Client: The target is the FAD-binding domain of the electron transfer subunit of Bacillus anthracis dihydroorotate dehydrogenase B: MQKQNMIVVNQKEIAKNIYELVLQGTLVQQMNEPGQFVHIKVAEGIAPLLRRPISICNVDQEKNEFTMLYRAEGQGTKTLATRKQGEMVDVLGPLGHGFPV

The starting nanobody, numbered sequentially, is: QVQLVETGGGLVQPGGSLRLSCTASGFTFSSYRMNWVRQAPGKGLEWLSGISSSGGSTYYADSVKGRFTISRDNAKNTLYLQMNSLQPDDTAVYFCAREDDIDGDGFFQYWGQGTQVTVSS

In silico complex, binder last:
């Protein structure tokens, strides 16, 4: 588990208030199981309460990219939804284990 | 432990119908919004539909609006997706997901293993 500023490859509103966010960075090499999650910093500052757990939905280790989905109804995720291609997002993880069997 | 189990997938012909179920355990089902998400072969995830904790509000992606109906039975801890007028482009693994909320920030932390739906003539 580590912290990395990851680059926004793409972010798109795929349904009302539902966003698909694609991030790039070497942290993706540690994302080995579906169902893992990350803590995303959603507001400026250093407090741990500024982070939200969001599931890792898709991983492409060859491109160092992963995809996540979230609903932007709260102030933190509304701020996250304003990030554009080339901007940086503070990511902590990966956390958790894969889907239950 | 939180567990979600999807069932009801299978092979159908174009124009056909299927009803998916998602049985929940290990948490208070009636306290959480629930969602359906699918993944077609070689594609990313596509959010399809969501439902409020009480079942009073439902939401749909444009691609499925009018064809799919989300519902829940909180007494049976079960989420449903009725899928009508299925087409080959609906072929995918279908997942149910629990939506957790912190101060209005919604996130999908728990997912089922998925159920395969194949639409082929």
């Amino acid at each position: 588990m580590q912290k990395q500023n990851m680059i926004v490859v793409n972010q798109k509103e795929i349904a009302k208030n539902i966003y698909e966010l694609v991030l790039q960075g070497t942290l993706v090499q540690q994302m080995n199981e579906p169902g893992q999650f990350v803590h995303i910093k959603v507001a400026e500052g250093i407090a741990p309460l500024l982070r939200r757990p969001i599931s890792i939905c898709n991983v492409d280790q060859e491109k160092n990219e992963f995809t996540m989905l979230y609903r932007a109804e709260g102030q933190g995720t509304k701020t996250l939804a304003t990030r554009k291609q080339g901007e940086m997002v503070d990511v902590l993880g990966p956390l958790g284990h894969g889907f239950p069997v | 432990q939180v567990q979600l189990v999807e069932t009801g997938g299978g092979l159908v012909q174009p124009g056909g119908s299927l009803r998916l179920s998602c049985t929940a355990s290990g948490f208070t089902f009636s306290s959480y919004r629930m969602n359906w998400v699918r993944q077609a072969p070689g594609k990313g995830l596509e959010w399809l539909s969501g439902i409020s904790s009480s079942g009073g509000s439902t939401y749909y992606a444009d691609s499925v609006k009018g064809r799919f109906t989300i519902s829940r039975d909180n007494a049976k801890n079960t989420l449903y997706l009725q899928m009508n007028s299925l087409q080959p482009d609906d072929t995918a693994v279908y997942f149910c997901a629990r939506e957790d909320d912190i101060d209005g920030d919604g996130f999908f932390q728990y997912w089922g293993q998925g159920t395969q739906v194949t639409v082929s003539s």

Consultant: Every structure and outcome here is a computed prediction, with nothing measured at the bench.

Client: The first step changes binder glycine 106 to lysine, in CDR3. What happens?

Consultant: It underperforms in silico. Gly106 makes a backbone hydrogen bond with target Arg71, whereas the mutant cannot be placed reliably. A positive charge beside that arginine may be unwelcome.

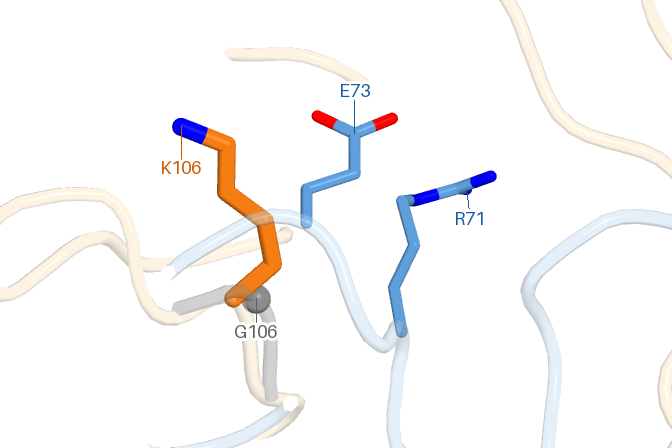
Glycine 106 to lysine near target Arg71 and Glu73, with the old residue gray, the new orange and the target blue. These views use one predicted model apiece and draw its polar contacts as dashes; the text counts only contacts that most of the models share.

Client: And isoleucine 102 to valine, in the same loop?

Consultant: It is predicted to be tolerated, without gain, so the parent stays. Either side chain rests against target Arg52, suggesting that isoleucine's extra carbon adds little.

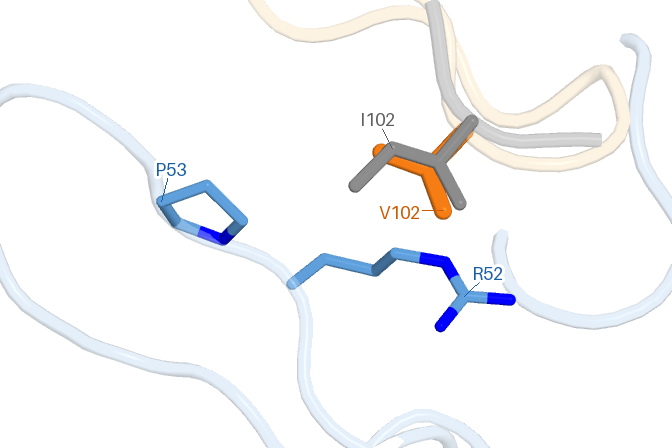
Isoleucine 102 to valine, beside target Arg52 and Pro53.

Client: What about glutamine 109 to asparagine, later in CDR3?

Consultant: That is a predicted gain, and it becomes the parent. Gln109 bonds to target Ser55 through its own backbone. Asn109 keeps that link, adds hydrogen bonds to the backbone of target Pro53 and Ser55, and touches Ile54. The shorter side chain probably positions its amide better against this strand.

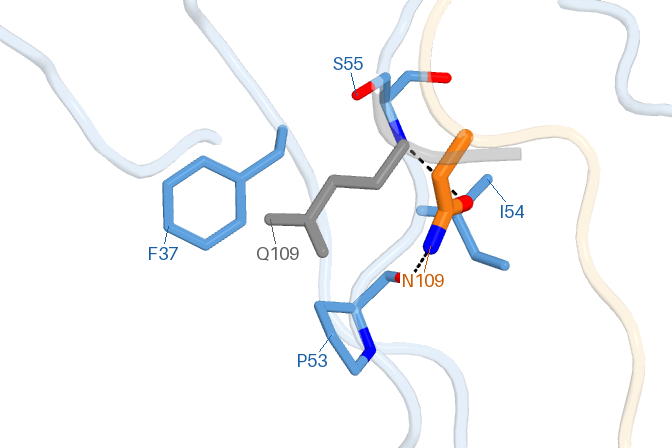
Glutamine 109 to asparagine, with target Pro53, Ile54 and Ser55.

Client: How does phenylalanine 107 to tyrosine fare, also in CDR3?

Consultant: It is predicted to bind more weakly. Phe107 nestles among target Arg52, Ile54, Met68, Tyr70, Thr77 and Leu80. The mutant has no dependable modelled position; perhaps this largely nonpolar pocket accommodates a hydroxyl poorly.

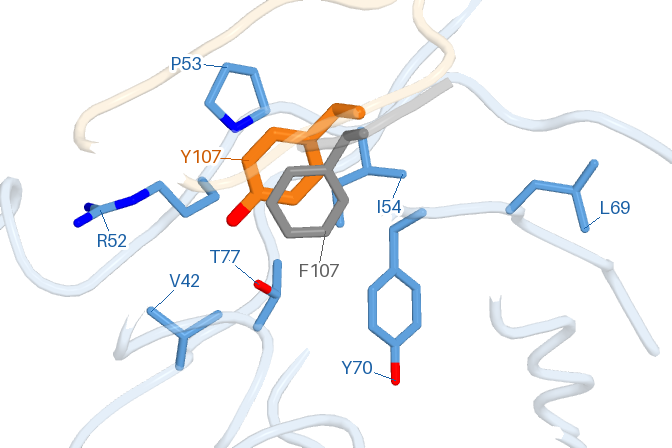
Phenylalanine 107 to tyrosine, among target Arg52, Ile54, Tyr70 and Thr77.

Client: And nearby, aspartate 105 to histidine?

Consultant: This is a predicted loss. Asp105 forms a salt bridge with target Arg52 and hydrogen bonds with the Gly76 and Thr77 backbone and the Thr77 side chain. A carboxylate suits the start of a helix, where backbone NH groups lack partners. Histidine probably cannot substitute, though its placement is uncertain.

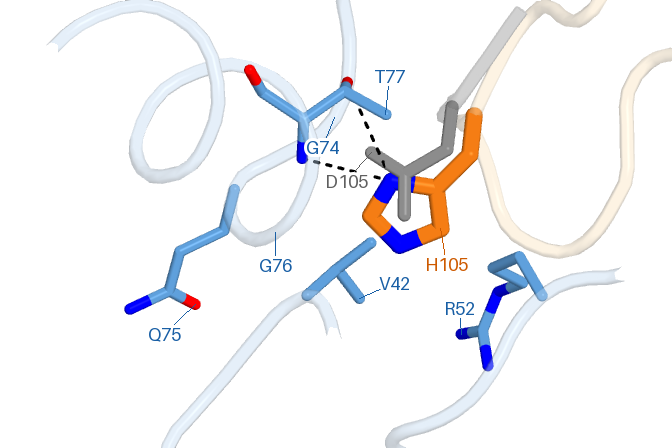
Aspartate 105 to histidine, near target Arg52, Gly76 and Thr77.

Client: The next step combines asparagine 35 to glutamine in CDR1 with aspartate 103 to tryptophan and glycine 106 to tyrosine in CDR3.

Consultant: Together they outperform the parent in silico, and all are carried forward. Trp103 reaches target Leu49, whereas the aspartate only grazes the surface. Tyr106 retains the backbone bond with target Arg71 and leans on Glu73. Gln35 gives up asparagine's hydrogen bond to Arg71, and binder Gly104 loses its bond with target Gly74. New aromatic packing may outweigh those losses, but no single mutation can take the credit.

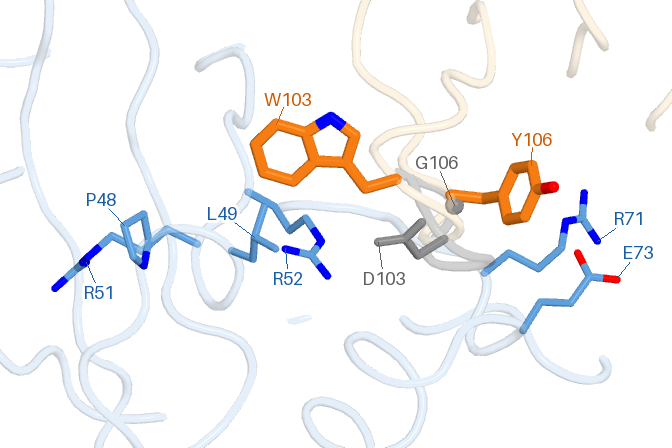
Glycine 106 to tyrosine and aspartate 103 to tryptophan, with target Leu49, Arg52, Arg71 and Glu73.

Client: On that parent, what does aspartate 105 to phenylalanine do?

Consultant: It is predicted to be very damaging. The binder docks differently, with the ring against target Val42, Arg52, Ile54, Tyr70 and Thr77. That packing apparently cannot replace aspartate's salt bridge and hydrogen bonds.

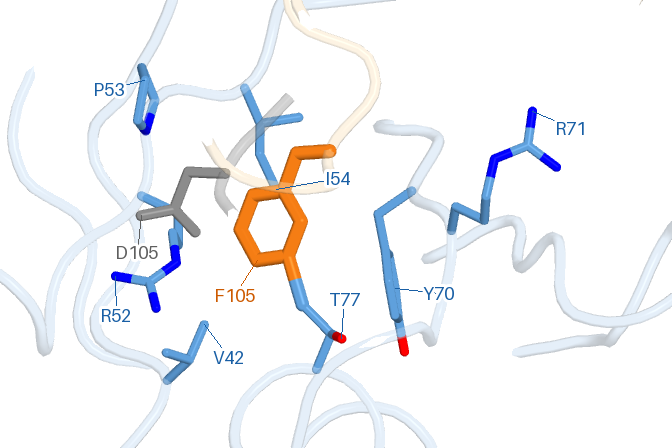
Aspartate 105 to phenylalanine near target Arg52, Ile54 and Thr77, with the parent laid onto the new pose.

Client: What about glutamate 99 to tyrosine, glycine 104 to serine and phenylalanine 108 to valine, all in CDR3?

Consultant: The predicted loss is large. In the parent, Glu99 forms a salt bridge with target Arg71, Gly104 skims target Gly74, and Phe108 covers target Ile18 and Leu69. No credible complex emerges for the mutant. Losing the charge or the ring could matter, but their effects cannot be separated.

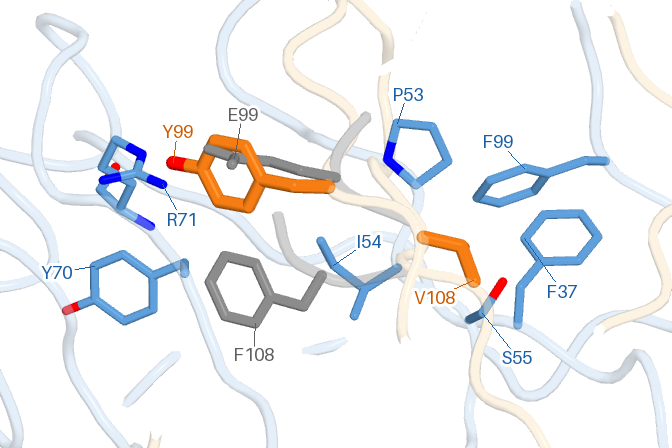
Glutamate 99 to tyrosine and phenylalanine 108 to valine, laid onto the parent's pose near target Ser55, Tyr70 and Arg71.

Client: And glutamate 99 to tryptophan, aspartate 100 to leucine and tyrosine 110 to alanine?

Consultant: This CDR3 set underperforms badly in silico. The binder shifts, and Trp99 lies against target Leu69 in place of the salt bridge to Arg71. Ala110 scarcely reaches target Phe99, which Tyr110 contacts, while neither residue at binder position 100 engages steadily. The missing salt bridge is again a plausible contributor.

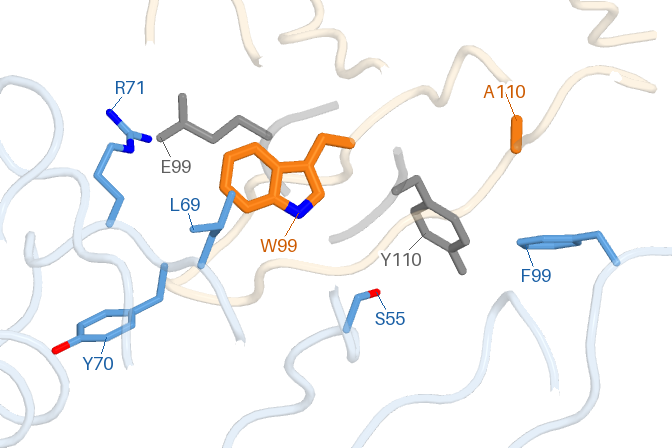
Glutamate 99 to tryptophan and tyrosine 110 to alanine, with target Leu69, Arg71 and Phe99.

Client: What comes of changing phenylalanine 107 to proline?

Consultant: A large predicted loss follows. The parent's ring sits among target Arg52, Ile54, Met68, Tyr70 and Thr77, while the mutant settles into no trustworthy arrangement. Proline is probably too small to fill that pocket, and its rigid backbone may also distort the loop.

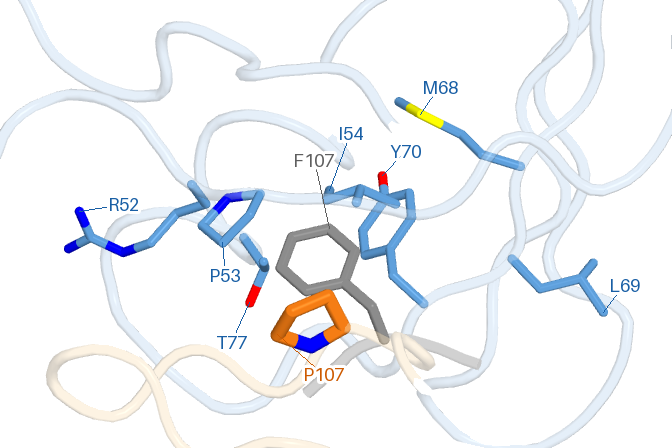
Phenylalanine 107 to proline, near target Arg52, Ile54, Met68 and Tyr70.

Client: Next come arginine 33 to glycine in CDR1, tryptophan 103 to glycine and asparagine 109 to glutamine.

Consultant: That variant is predicted to bind far more weakly. Its geometry is unresolved, but it removes the ring that meets target Leu49 and reverses the favorable mutation at binder position 109. Any relief of repulsion between binder Arg33 and target Arg71 seems insufficient to compensate.

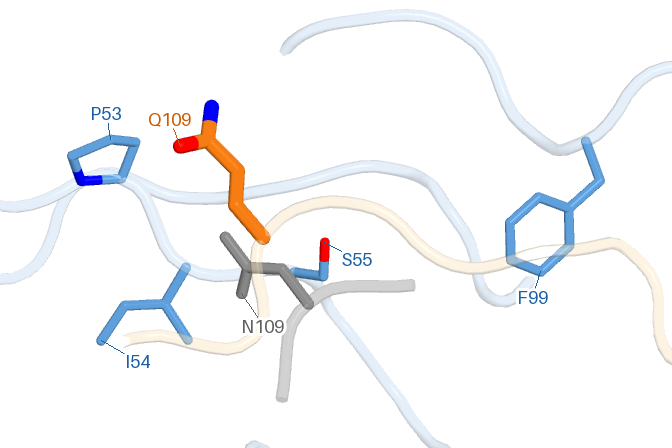
Asparagine 109 to glutamine, with target Pro53, Ile54 and Ser55.

Client: How about isoleucine 102 to leucine?

Consultant: It is predicted to bind more tightly, and becomes the parent. Both residues lie against target Arg52 and Pro53 and bond to Arg52 through their backbone. Nearby, binder Phe107 trades its contact with target Met68 for one with Leu80. Moving the side chain's branch away from the backbone may let the loop settle differently, but the contacts do not clearly explain the gain.

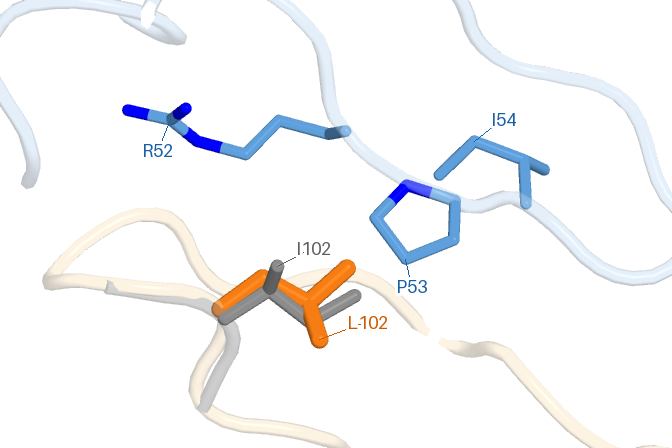
Isoleucine 102 to leucine, beside target Arg52, Pro53 and Ile54.

Client: From there, what does asparagine 109 to isoleucine do?

Consultant: In silico it underperforms by a wide margin. Ile109 keeps the bond from its own backbone to target Ser55, but loses the side-chain hydrogen bonds to the backbone of target Pro53 and Ser55. Since the two residues are fairly similar in size, the polar amide is probably what counts here.

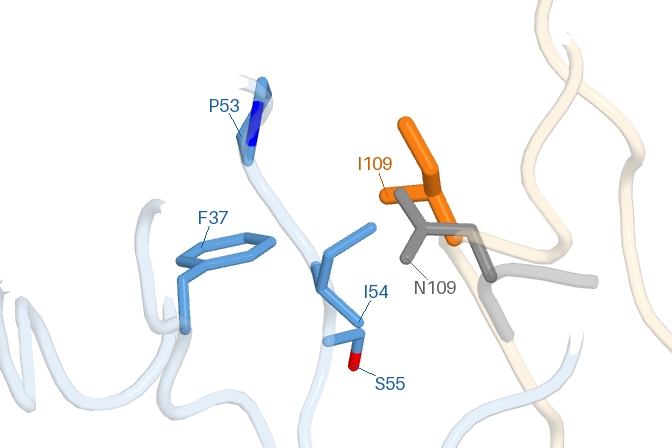
Asparagine 109 to isoleucine, near target Phe37, Pro53 and Ser55.

Client: And arginine 33 to leucine, leucine 102 to isoleucine and tyrosine 106 to leucine together?

Consultant: The combination is predicted to be severely damaging, and its docking is uncertain. It removes the positive charge near target Arg71, but also undoes the gain at binder position 102 and takes away the ring lying on target Glu73. This step alone cannot say which mutation matters most.

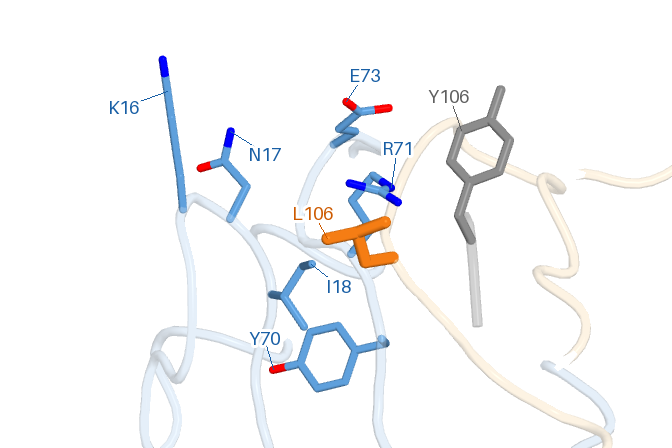
Tyrosine 106 to leucine in the combined variant, laid onto the parent's pose near target Ile18, Arg71 and Glu73.

Client: What about tyrosine 106 to leucine by itself?

Consultant: That alone is predicted to weaken binding greatly, so it could account for much of the previous loss. Tyr106 rests on target Glu73 and shares a backbone bond with Arg71; the mutant yields no reliable complex. Leucine could in principle make the same backbone bond, which suggests that the tyrosine side chain itself matters in this parent.

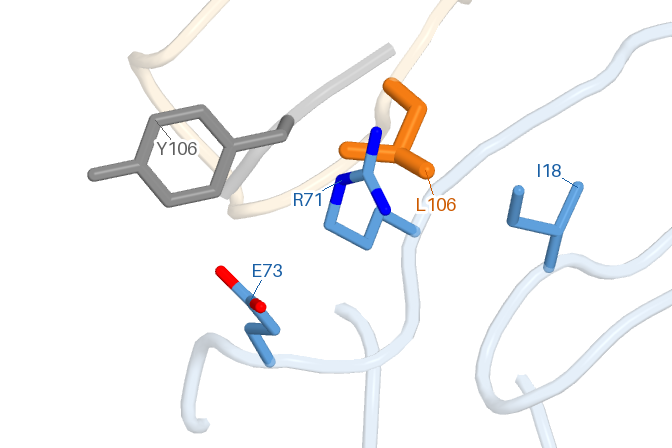
Tyrosine 106 to leucine, laid onto the parent's pose near target Ile18, Arg71 and Glu73.

Client: How does phenylalanine 107 to threonine compare with the parent?

Consultant: It underperforms heavily in silico. In this parent, Phe107 touches target Ile40, Arg52, Ile54, Tyr70, Thr77 and Leu80. A small polar side chain would probably leave much of that space empty, although the mutant's position is too uncertain to tell.

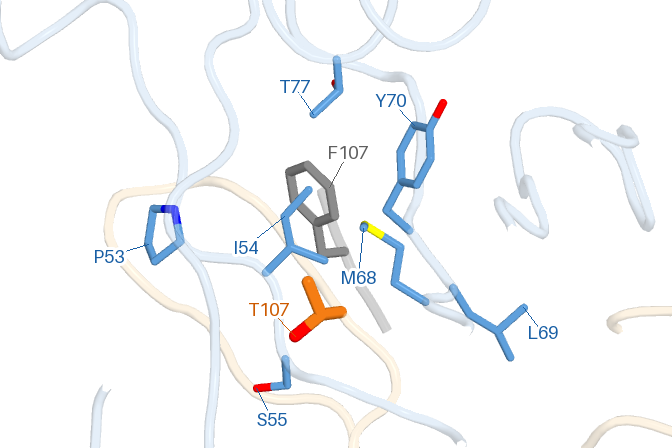
Phenylalanine 107 to threonine, with target Ile54, Met68, Tyr70 and Thr77.

Client: And phenylalanine 107 to tyrosine, now on the current parent?

Consultant: Again there is a predicted loss, this time a large one. Tyr107 does occupy the pocket, keeping contact with target Arg52, Ile54, Tyr70 and Thr77, but it meets Met68 in place of Ile40 and Leu80. Binder Leu45 also stops packing against target Glu20. The hydroxyl may be costly to bury, or may keep the ring from seating as well.

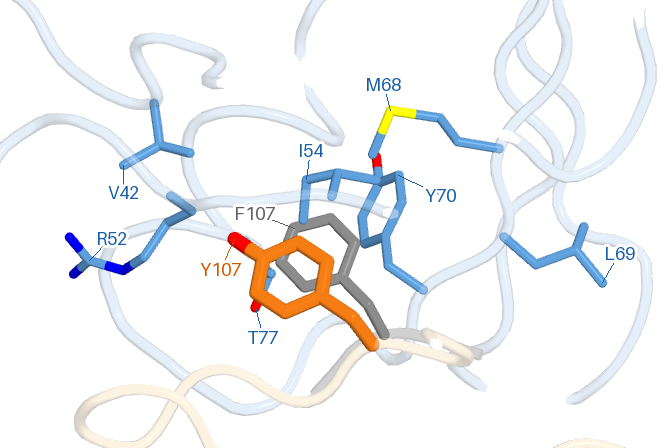
Phenylalanine 107 to tyrosine, among target Arg52, Ile54, Met68, Tyr70 and Thr77.

Client: What about phenylalanine 107 to leucine?

Consultant: It is predicted to bind much more weakly, so the parent stays. No convincing placement emerges to compare with the ring's contacts. Leucine is nonpolar too, so the pocket seems to need phenylalanine's size and flat shape as well as its hydrophobicity.

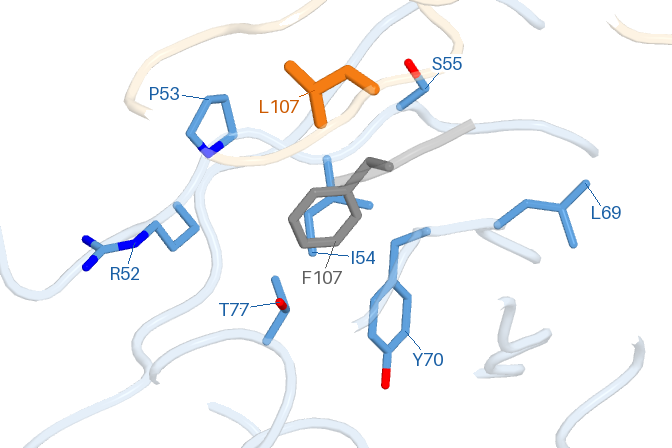
Phenylalanine 107 to leucine, near target Arg52, Ile54, Tyr70 and Thr77.

Client: Which design is best overall?

Consultant: The one carrying asparagine 35 to glutamine, isoleucine 102 to leucine, aspartate 103 to tryptophan, glycine 106 to tyrosine and glutamine 109 to asparagine. It far outperforms the starting nanobody in silico, with moderate confidence in its modelled interface.

Its sequence is: QVQLVETGGGLVQPGGSLRLSCTASGFTFSSYRMQWVRQAPGKGLEWLSGISSSGGSTYYADSVKGRFTISRDNAKNTLYLQMNSLQPDDTAVYFCAREDDLWGDYFFNYWGQGTQVTVSS

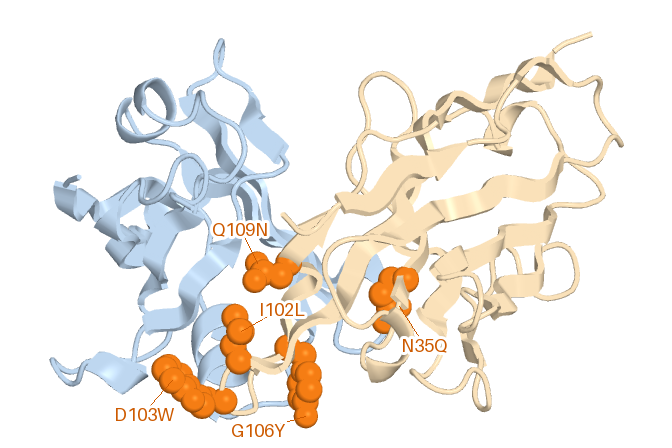
The whole final complex, with the target pale blue, the binder pale orange and the side chains that differ from the start as orange spheres.

Client: So what does this target want from a binder?

Consultant: The predictions favor a CDR3 that combines a snug aromatic anchor with well-placed polar groups. Binder Phe107 fills the pocket around target Ile54 and Tyr70, where tyrosine, proline, threonine and leucine all fare worse. Binder Asp105 pairs with target Arg52 and caps the helix at Gly76 and Thr77. At binder position 109, asparagine's short amide suits the backbone of target Pro53 and Ser55 better than glutamine or isoleucine does.

Around that core, they favor tyrosine at binder position 106, against target Glu73, and leucine at 102, against target Arg52 and Pro53. Binder Glu99, Trp103 and Phe108 look worth keeping, though the evidence comes only from combined mutations. Framework residues Val37, Leu45, Trp47 and Trp111 add nonpolar contacts whose importance is untested. The predictions argue against removing the acids that face the target's arginines, putting lysine or leucine at binder position 106, or changing the ring at 107, even by a single hydroxyl.